The target is an anti-sigma regulatory factor (Ser/Thr protein kinase) from Pseudonocardia.

Target sequence: MDTGNETRSAALHWHLPPAPAAVGLVRRRLDAALRERDVPDEAHEAVLLVANELAANAVEHGEGSVDVDATFSDGSVRIAVRDASADPPRLRSPSPSSLRGRGLLVVDSLATRWNWSTDGAGKTVWAEVPTDRALDGAAQRP

Starting antibody Fv, numbered sequentially along each chain: VH: EVKLVESGPELKKPGETVKISCKASGFTFTAYFINWVKQAPGKGLKWMGWIDTKTGKPTYADDFKGRFAFSLETSASTAYLQINNLKNEDTATYFCARPPGGRGAGEYWGQGTTLTVSS VL: DIVMTQAPATLSVTPGDRVSLSCRASQSIDIMVYWYQQKSHESPRLLLKYAFIPMSGIPSRFSGSGSGSDFTLTINSVEPEDVGMYYCQNIYSLPRTFGGGTKLEIK

This is the structural model for those sequences.
Amino acid sequence: MDTGNETRSAALHWHLPPAPAAVGLVRRRLDAALRERDVPDEAHEAVLLVANELAANAVEHGEGSVDVDATFSDGSVRIAVRDASADPPRLRSPSPSSLRGRGLLVVDSLATRWNWSTDGAGKTVWAEVPTDRALDGAAQRP
Amino acid sequence: EVKLVESGPELKKPGETVKISCKASGFTFTAYFINWVKQAPGKGLKWMGWIDTKTGKPTYADDFKGRFAFSLETSASTAYLQINNLKNEDTATYFCARPPGGRGAGEYWGQGTTLTVSS
Amino acid sequence: DIVMTQAPATLSVTPGDRVSLSCRASQSIDIMVYWYQQKSHESPRLLLKYAFIPMSGIPSRFSGSGSGSDFTLTINSVEPEDVGMYYCQNIYSLPRTFGGGTKLEIK
Repeated sequence: MDTGNETRSAALHWHLPPAPAAVGLVRRRLDAALRERDVPDEAHEAVLLVANELAANAVEHGEGSVDVDATFSDGSVRIAVRDASADPPRLRSPSPSSLRGRGLLVVDSLATRWNWSTDGAGKTVWAEVPTDRALDGAAQRP
Repeated sequence: EVKLVESGPELKKPGETVKISCKASGFTFTAYFINWVKQAPGKGLKWMGWIDTKTGKPTYADDFKGRFAFSLETSASTAYLQINNLKNEDTATYFCARPPGGRGAGEYWGQGTTLTVSS
Repeated sequence: DIVMTQAPATLSVTPGDRVSLSCRASQSIDIMVYWYQQKSHESPRLLLKYAFIPMSGIPSRFSGSGSGSDFTLTINSVEPEDVGMYYCQNIYSLPRTFGGGTKLEIK
């Protein structure tokens, strides 16, 4: 087994406790994977922002452990975050005291597509983010 | 510039088949769902479904399960709507659309393809 | 399926009027509603995402409000070019149903 391959693999998986520290860990691991792939700065930042908001949503609103998958393909990465809550993610009007509604609106602005699904035991919220801005030119604007 | 250009108007008889094209440009075709929307003359918008351009998997609203088929020609950045066994009630304008940020029917719309089905 | 009910079916106004168009969902859908304008013989135009977020280039006279099951599109001062159909769309779940539309016309 090659720990060096973990960041070069097309698919990465992390199983994390439902704690705020998990968000930082996801960011650090994705940061390393994006650097290894020489992802351009703007796309790099967008991926990290999206991953941060998805992970934070799972920690703040979810239950049980948090599973994160990052799948790289054809100029994009799919970030999927699973938690044990079957409740749909909240996307309510931003409130003065809450950032979670704003967080998923940030995902909406940076992802080319995103959605969620449930399987009765939990929910997965996923987003696809471009990693090669040059291929789409001006078509992809956050 | 994001563009969706649909094929031209169709005049058909009941029982025939039509295939409407939607050619995309200005964006990564496989990064977005393509939606299809029907508008019968004088009527509102009706969501028909969408196709996942990465996998080719279509999703249809209940009223469009059957005679309707979505497909792709990914190498040509083109989505297709096929309607088999045409009926007079299929007379409508058909739009293709690309949604914003991954949800909804569309931020960018084709110009619409007018289909007339008459005896 | 989520049913989106729009009211009124037709709204006749004078330029300069403040108008409100109603959209009701058959269940709570948070802010998961898009609003569209469609002028005669044109493709629809996305006005607002998520009940209240304007798309780039949308005039400031258009605004939206609501969450849960009741949503409102407001035009503060109607202009003649605003004539057309207005649709809301459920984006909470599949199918992505549209409302029946509200026709805005000038008296």

All structures and outcomes here come from a prediction model, and real binding may differ.

## Round 1: VH 101 and 102

VH G101→L with VH G102→S was predicted to be very harmful. Both CDR-H3 glycines had lain lightly against target T112, R113 and W114, and the variant could not be placed reliably. Added bulk may have crowded this close approach, though the two effects could not be separated.

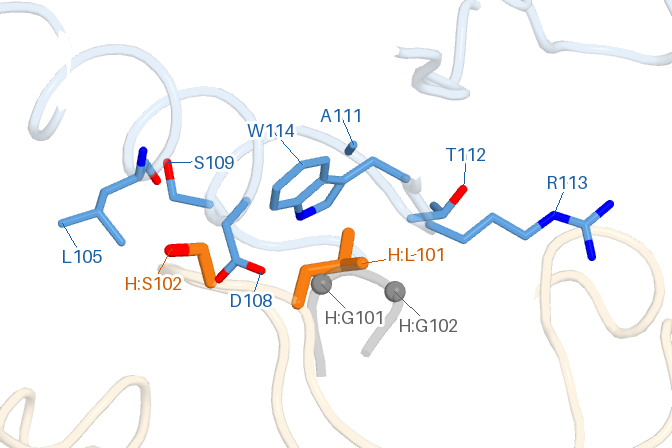
VH G101→L and G102→S overlaid on the earlier pose near target D108 and T112–W114, with old side chains gray, new ones orange and target residues blue. Only one of the repeated predictions is pictured each time, with dashes for its possible hydrogen bonds; a bond that most other predictions lack is treated as absent in the text.

## Round 2: VH 101

With VH G101→V alone, predicted affinity fell sharply. Glycine had grazed target D108 and A111–W114, whereas valine gave no dependable pose. A branched, nonpolar side chain probably needed more room than the site offered.

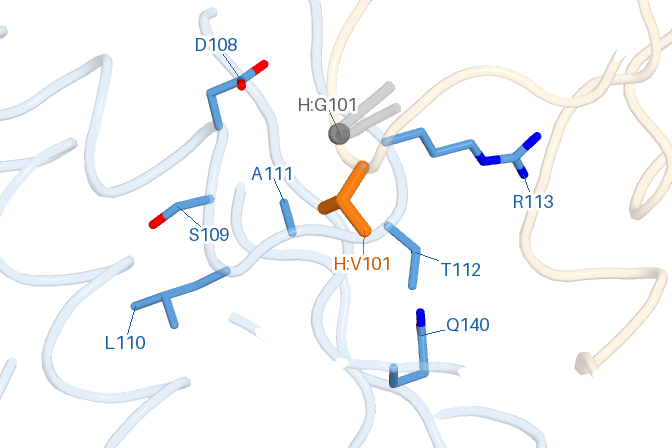
VH G101→V overlaid on the earlier pose near target D108–R113.

## Round 3: VH 101

VH G101→S was predicted to stabilize the complex. Where glycine had only brushed the surface, serine rested against target D108, hydrogen-bonded to it, and made a backbone-to-backbone hydrogen bond with target W114. VH F27 also picked up target D136. A small hydroxyl seemed well suited to a tight spot beside an acid, and the mutation was kept.

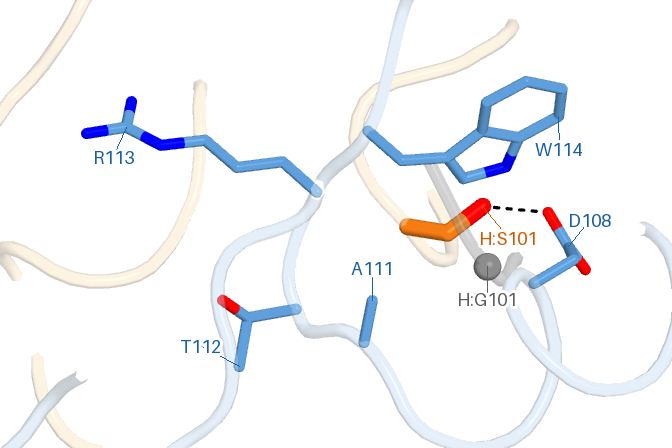
VH G101→S with target D108 and A111–W114.

## Round 4: VH 101 and VL 94

Combining VH S101→H with VL L94→Q brought a large predicted loss. No reliable pose remained to preserve serine's bonds to target D108 and W114. Since VL L94 had no steady target contact, the bulky histidine was the likelier cause.

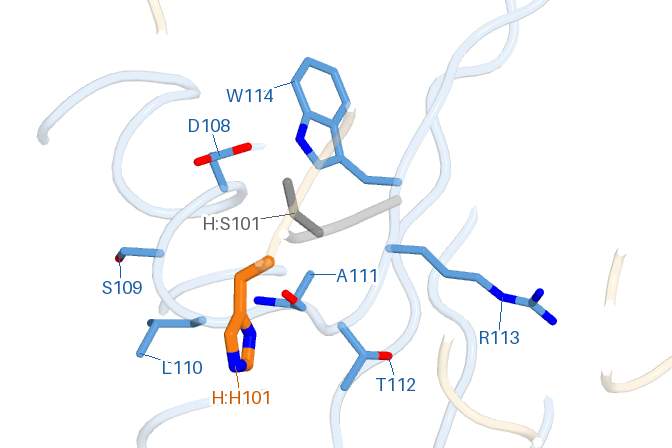
VH S101→H with target D108–W114.

## Round 5: VH 101 and VL 53

The variant carrying VH S101→N and VL I53→V was expected to be a much weaker binder. Its placement was uncertain. Asparagine can hydrogen-bond but may have been too large for serine's niche, while valine shortened a CDR-L2 side chain that had leaned on target L105. Either could have contributed.

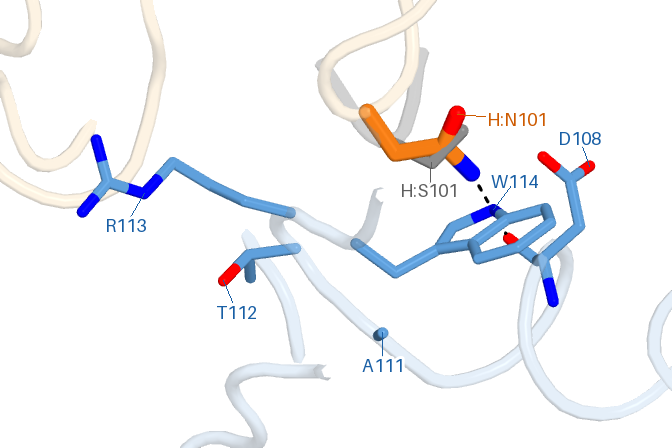
VH S101→N with target D108 and A111–W114.

## Round 6: VH 31 and 101

VH A31→K plus VH S101→H was predicted to destabilize the complex severely. In CDR-H1, alanine had sat against target T112 and hydrogen-bonded to it through the backbone. Both mutations enlarged small residues facing the same target strand, and no credible pose emerged.

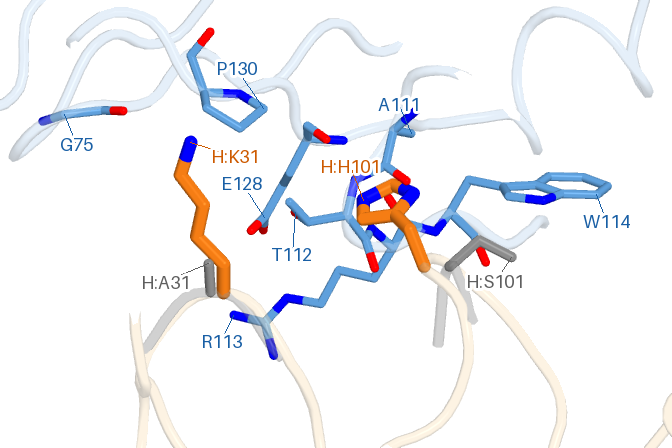
VH A31→K and S101→H overlaid on the earlier pose near target G75, T112–W114 and E128.

## Round 7: VH 31

On its own, VH A31→K gave a large predicted loss. Lysine could not be assigned trustworthy contacts to compare with alanine's hold on target T112. The substitution was evidently costly in this background, but the contacts did not show why.

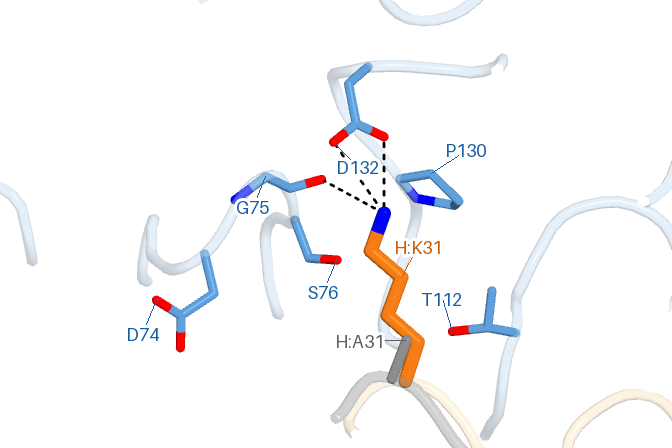
VH A31→K with target D74–S76 and T112.

## Round 8: VH 30 and VL 50

Predicted affinity dropped steeply with VH T30→R and VL Y50→D. Threonine had only skimmed target R113, but the CDR-L2 tyrosine had covered target L91, L105 and D108 and hydrogen-bonded to D108. The variant had no dependable pose. Trading that ring for a negative charge near an acid was a plausible cause, though arginine near target R113 could also have been repulsive.

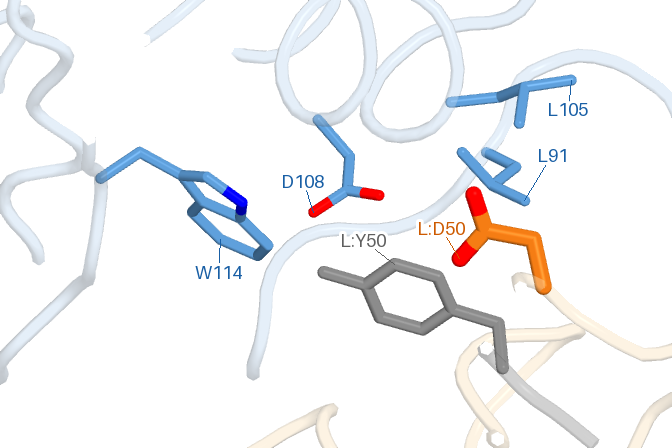
VL Y50→D with target L91, L105, D108 and W114.

## Round 9: VH 52, VL 49 and VL 96

Together, VH D52→N, VL K49→P and VL R96→T were predicted to be very harmful. They removed the charges behind two salt bridges, VH D52 to target R113 and framework VL K49 to target D108, and changed a residue grazing target N115. Lost charge pairing could explain the uncertain docking, as could proline distorting the framework.

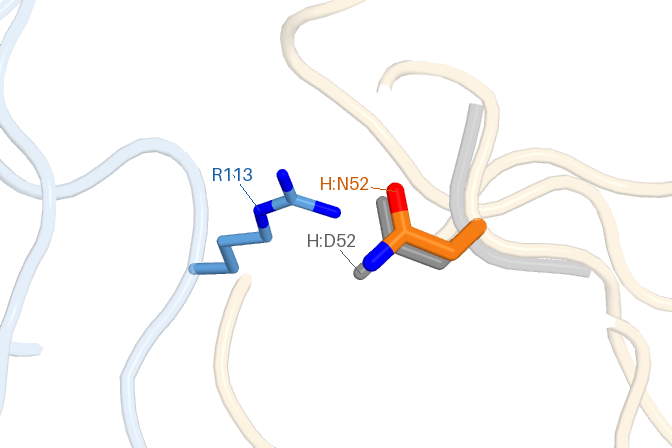
VH D52→N overlaid on the earlier pose beside target R113.

## Round 10: VH 101 and VL 30

A large predicted loss followed VH S101→F with VL D30→Y. The CDR-L1 aspartate had made only slight contact with target P89–L91, while serine had held target D108 and W114. The model found no convincing pose, consistent with crowding at VH 101, although tyrosine's share was unknown.

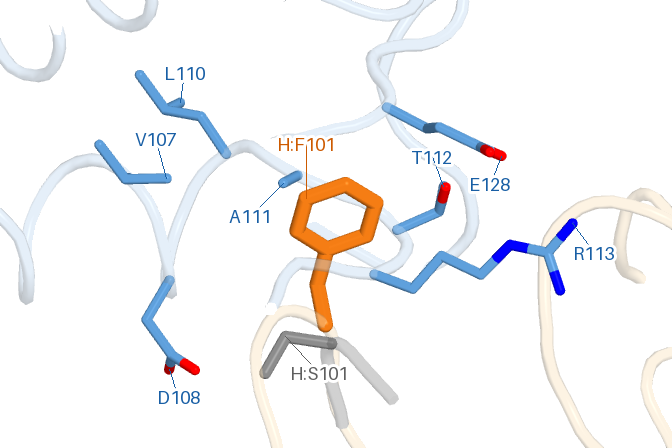
VH S101→F overlaid on the earlier pose near target V107, D108 and A111–R113.

## Round 11: VL 32, 54 and 94

VL M32→Q, VL P54→Q and VL L94→Q together raised predicted affinity. At VL 32, glutamine retained methionine's contact with target L91 but lost target W116, as did VL Y92. The other two positions had no steady target contact before or after.

Elsewhere, VH F33 reached target W126, VL D30 hydrogen-bonded to the backbone of target L91, and the VH S101 bond to target D108 moved to that residue's backbone. VH F27 left target D136. The gain may have reflected this resettling, and no single mutation could be credited. All three were carried forward.

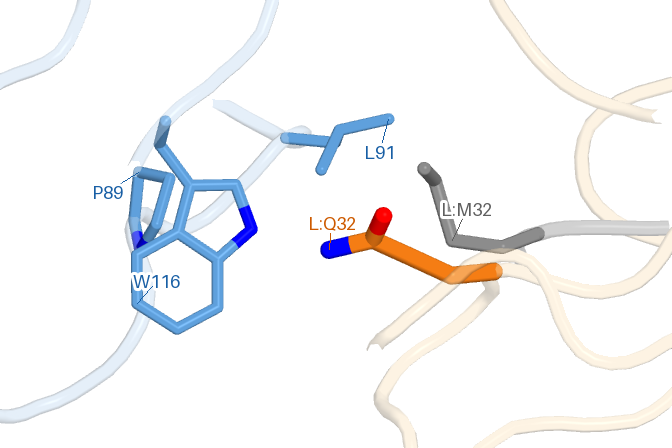
VL M32→Q with target P89, L91 and W116.

## Round 12: VH 32

VH Y32→Q was predicted to be helpful. Tyrosine had rested on target T112, whereas the glutamine residue made a backbone hydrogen bond with target R113. VL I31 also reached target L105, and VH K54 no longer sat close to the like charge of R113. Removing the ring may have let CDR-H1 settle better against the strand. This became the best design so far.

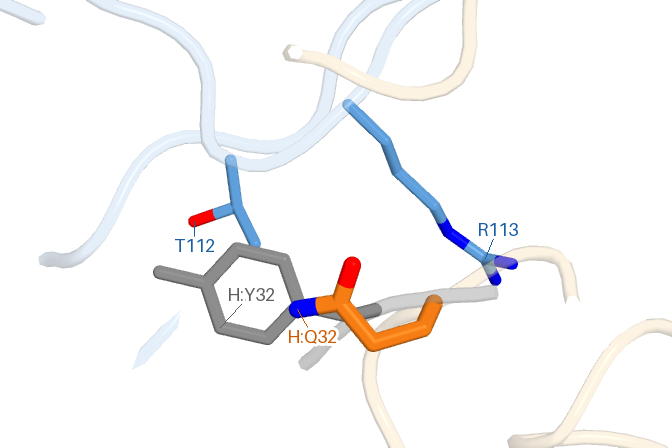
VH Y32→Q with target T112 and R113.

## Round 13: VH 31 and VL 31

Pairing VH A31→K with VL I31→M produced a predicted gain. Alanine by now only grazed target T112 and R113, while lysine hydrogen-bonded to target S76 and the backbone of target D74. Methionine exchanged isoleucine's contacts with target L91, R92 and L105 for one with S93. VH F33 added target N115 and VL D30 settled against target L91, although VH K54 lost its salt bridge to target E128.

The contrast with round 7 suggested that lysine's effect depended on its surroundings, through either the intervening mutations or the methionine. Both mutations were kept.

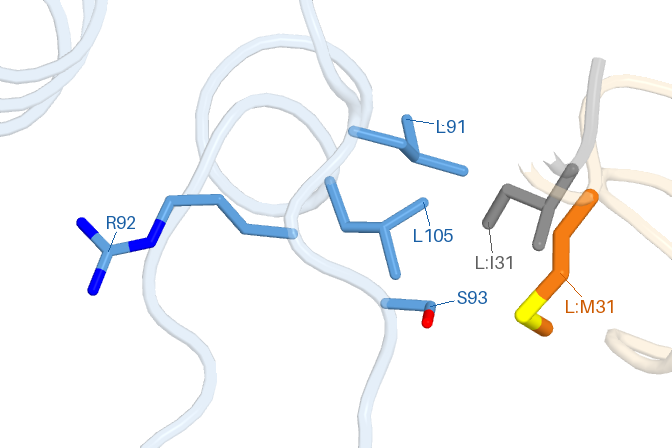
VL I31→M with target L91–S93 and L105.

## Round 14: VH 103 and VL 32

VH R103→S with VL Q32→P was expected to give a far weaker binder. The CDR-H3 arginine had lain against target W114 and hydrogen-bonded to N115, while glutamine had touched target L91 and bonded to the backbone of P89. No reliable pose survived. Serine probably lacked the reach, and proline has no hydrogen-bond donor, so either could have mattered.

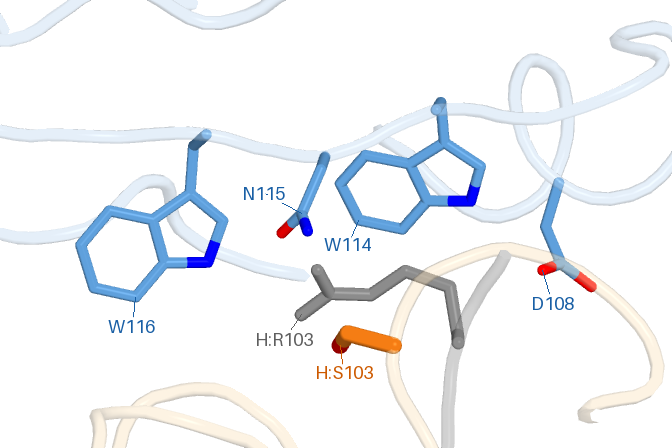
VH R103→S with target D108 and W114–W116.

## Round 15: VH 52 and VL 30

With VH D52→L and VL D30→T, predicted affinity fell a long way. Leucine could not replace the salt bridge to target R113, and threonine displaced a residue that had fitted against target R90 and L91 and bonded to the L91 backbone. The pose was uncertain. As in round 9, a loss accompanied neutralizing VH D52, but neither round isolated it.

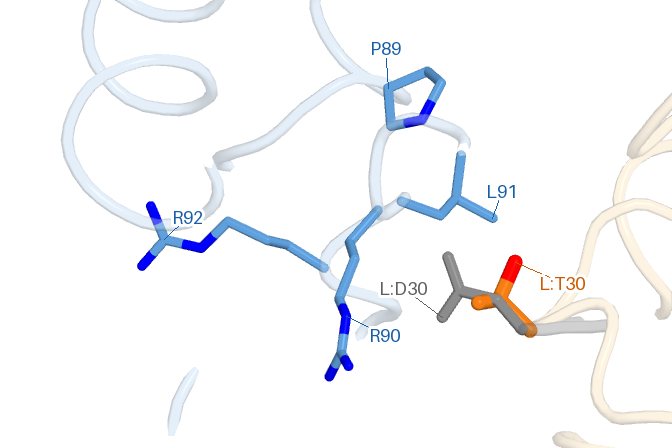
VL D30→T overlaid on the earlier pose near target P89–R92.

## Round 16: VH 101 and VL 53

VH S101→G with VL I53→W was predicted to destabilize the complex greatly. Glycine kept the backbone bond to target W114 but lost serine's hold on D108, while tryptophan contacted target L105 as isoleucine had. VH K31 and Q32 lost their hydrogen bonds, and VH K54 regained target E128 but approached the positive R78 and R113. Losing serine fitted the lesson of round 3, though tryptophan may also have shifted the interface.

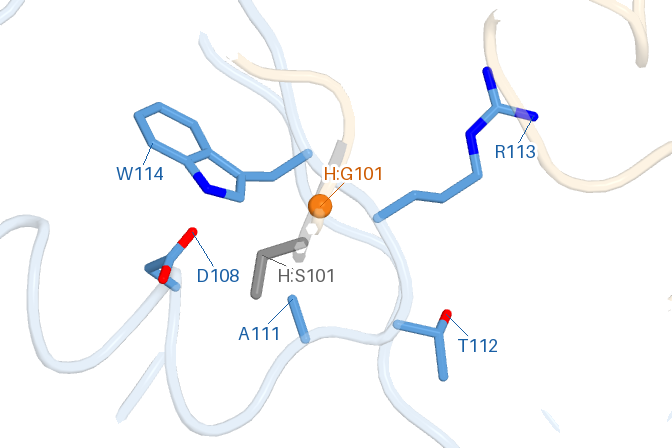
VH S101→G with target D108 and A111–W114.

## The best design

The round 13 design was best overall, with a confidently modelled interface and a large predicted gain over the start. It carried VH A31→K, Y32→Q and G101→S, and VL I31→M, M32→Q, P54→Q and L94→Q.

Final sequence: VH: EVKLVESGPELKKPGETVKISCKASGFTFTKQFINWVKQAPGKGLKWMGWIDTKTGKPTYADDFKGRFAFSLETSASTAYLQINNLKNEDTATYFCARPPSGRGAGEYWGQGTTLTVSS VL: DIVMTQAPATLSVTPGDRVSLSCRASQSIDMQVYWYQQKSHESPRLLLKYAFIQMSGIPSRFSGSGSGSDFTLTINSVEPEDVGMYYCQNIYSQPRTFGGGTKLEIK

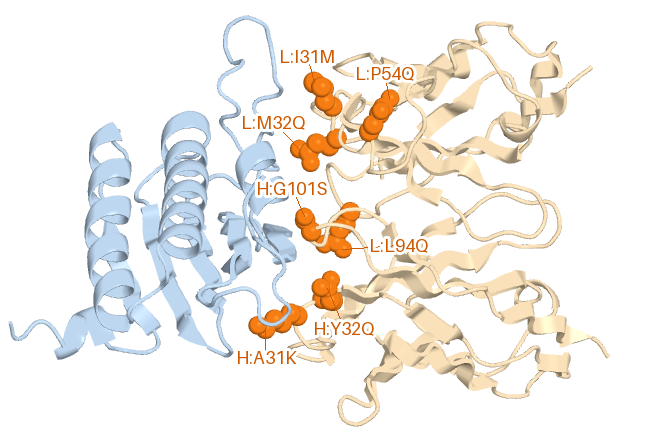
The final complex, with the target pale blue, the binder pale orange and side chains that differ from the start as orange spheres.

## What this target wants

The predictions favor a binder that grips the target's T112–W116 strand and neighboring helical D108. The clearest preference is for a small, polar serine at VH 101, with glutamine also preferred to tyrosine at VH 32. Lysine at VH 31 can reach target D74 and S76, but only in a suitable background.

Evidence from combined mutations supports keeping an acid at VH 52 for target R113, lysine at VL 49 for D108, and a long arginine at VH 103 for W114 and N115. In the model, aromatic VH F33 covers target R113, N115 and W126, while VL Y50 and I53 supply hydrophobic surface for L91 and L105. Polar VL D30 and Q32 bond to the backbone of the target's P89–L91 loop.

The predictions argue against anything larger than serine at VH 101 and, less conclusively, against neutralizing the salt bridges, placing an acid at VL 50, or putting proline at VL 32 or 49.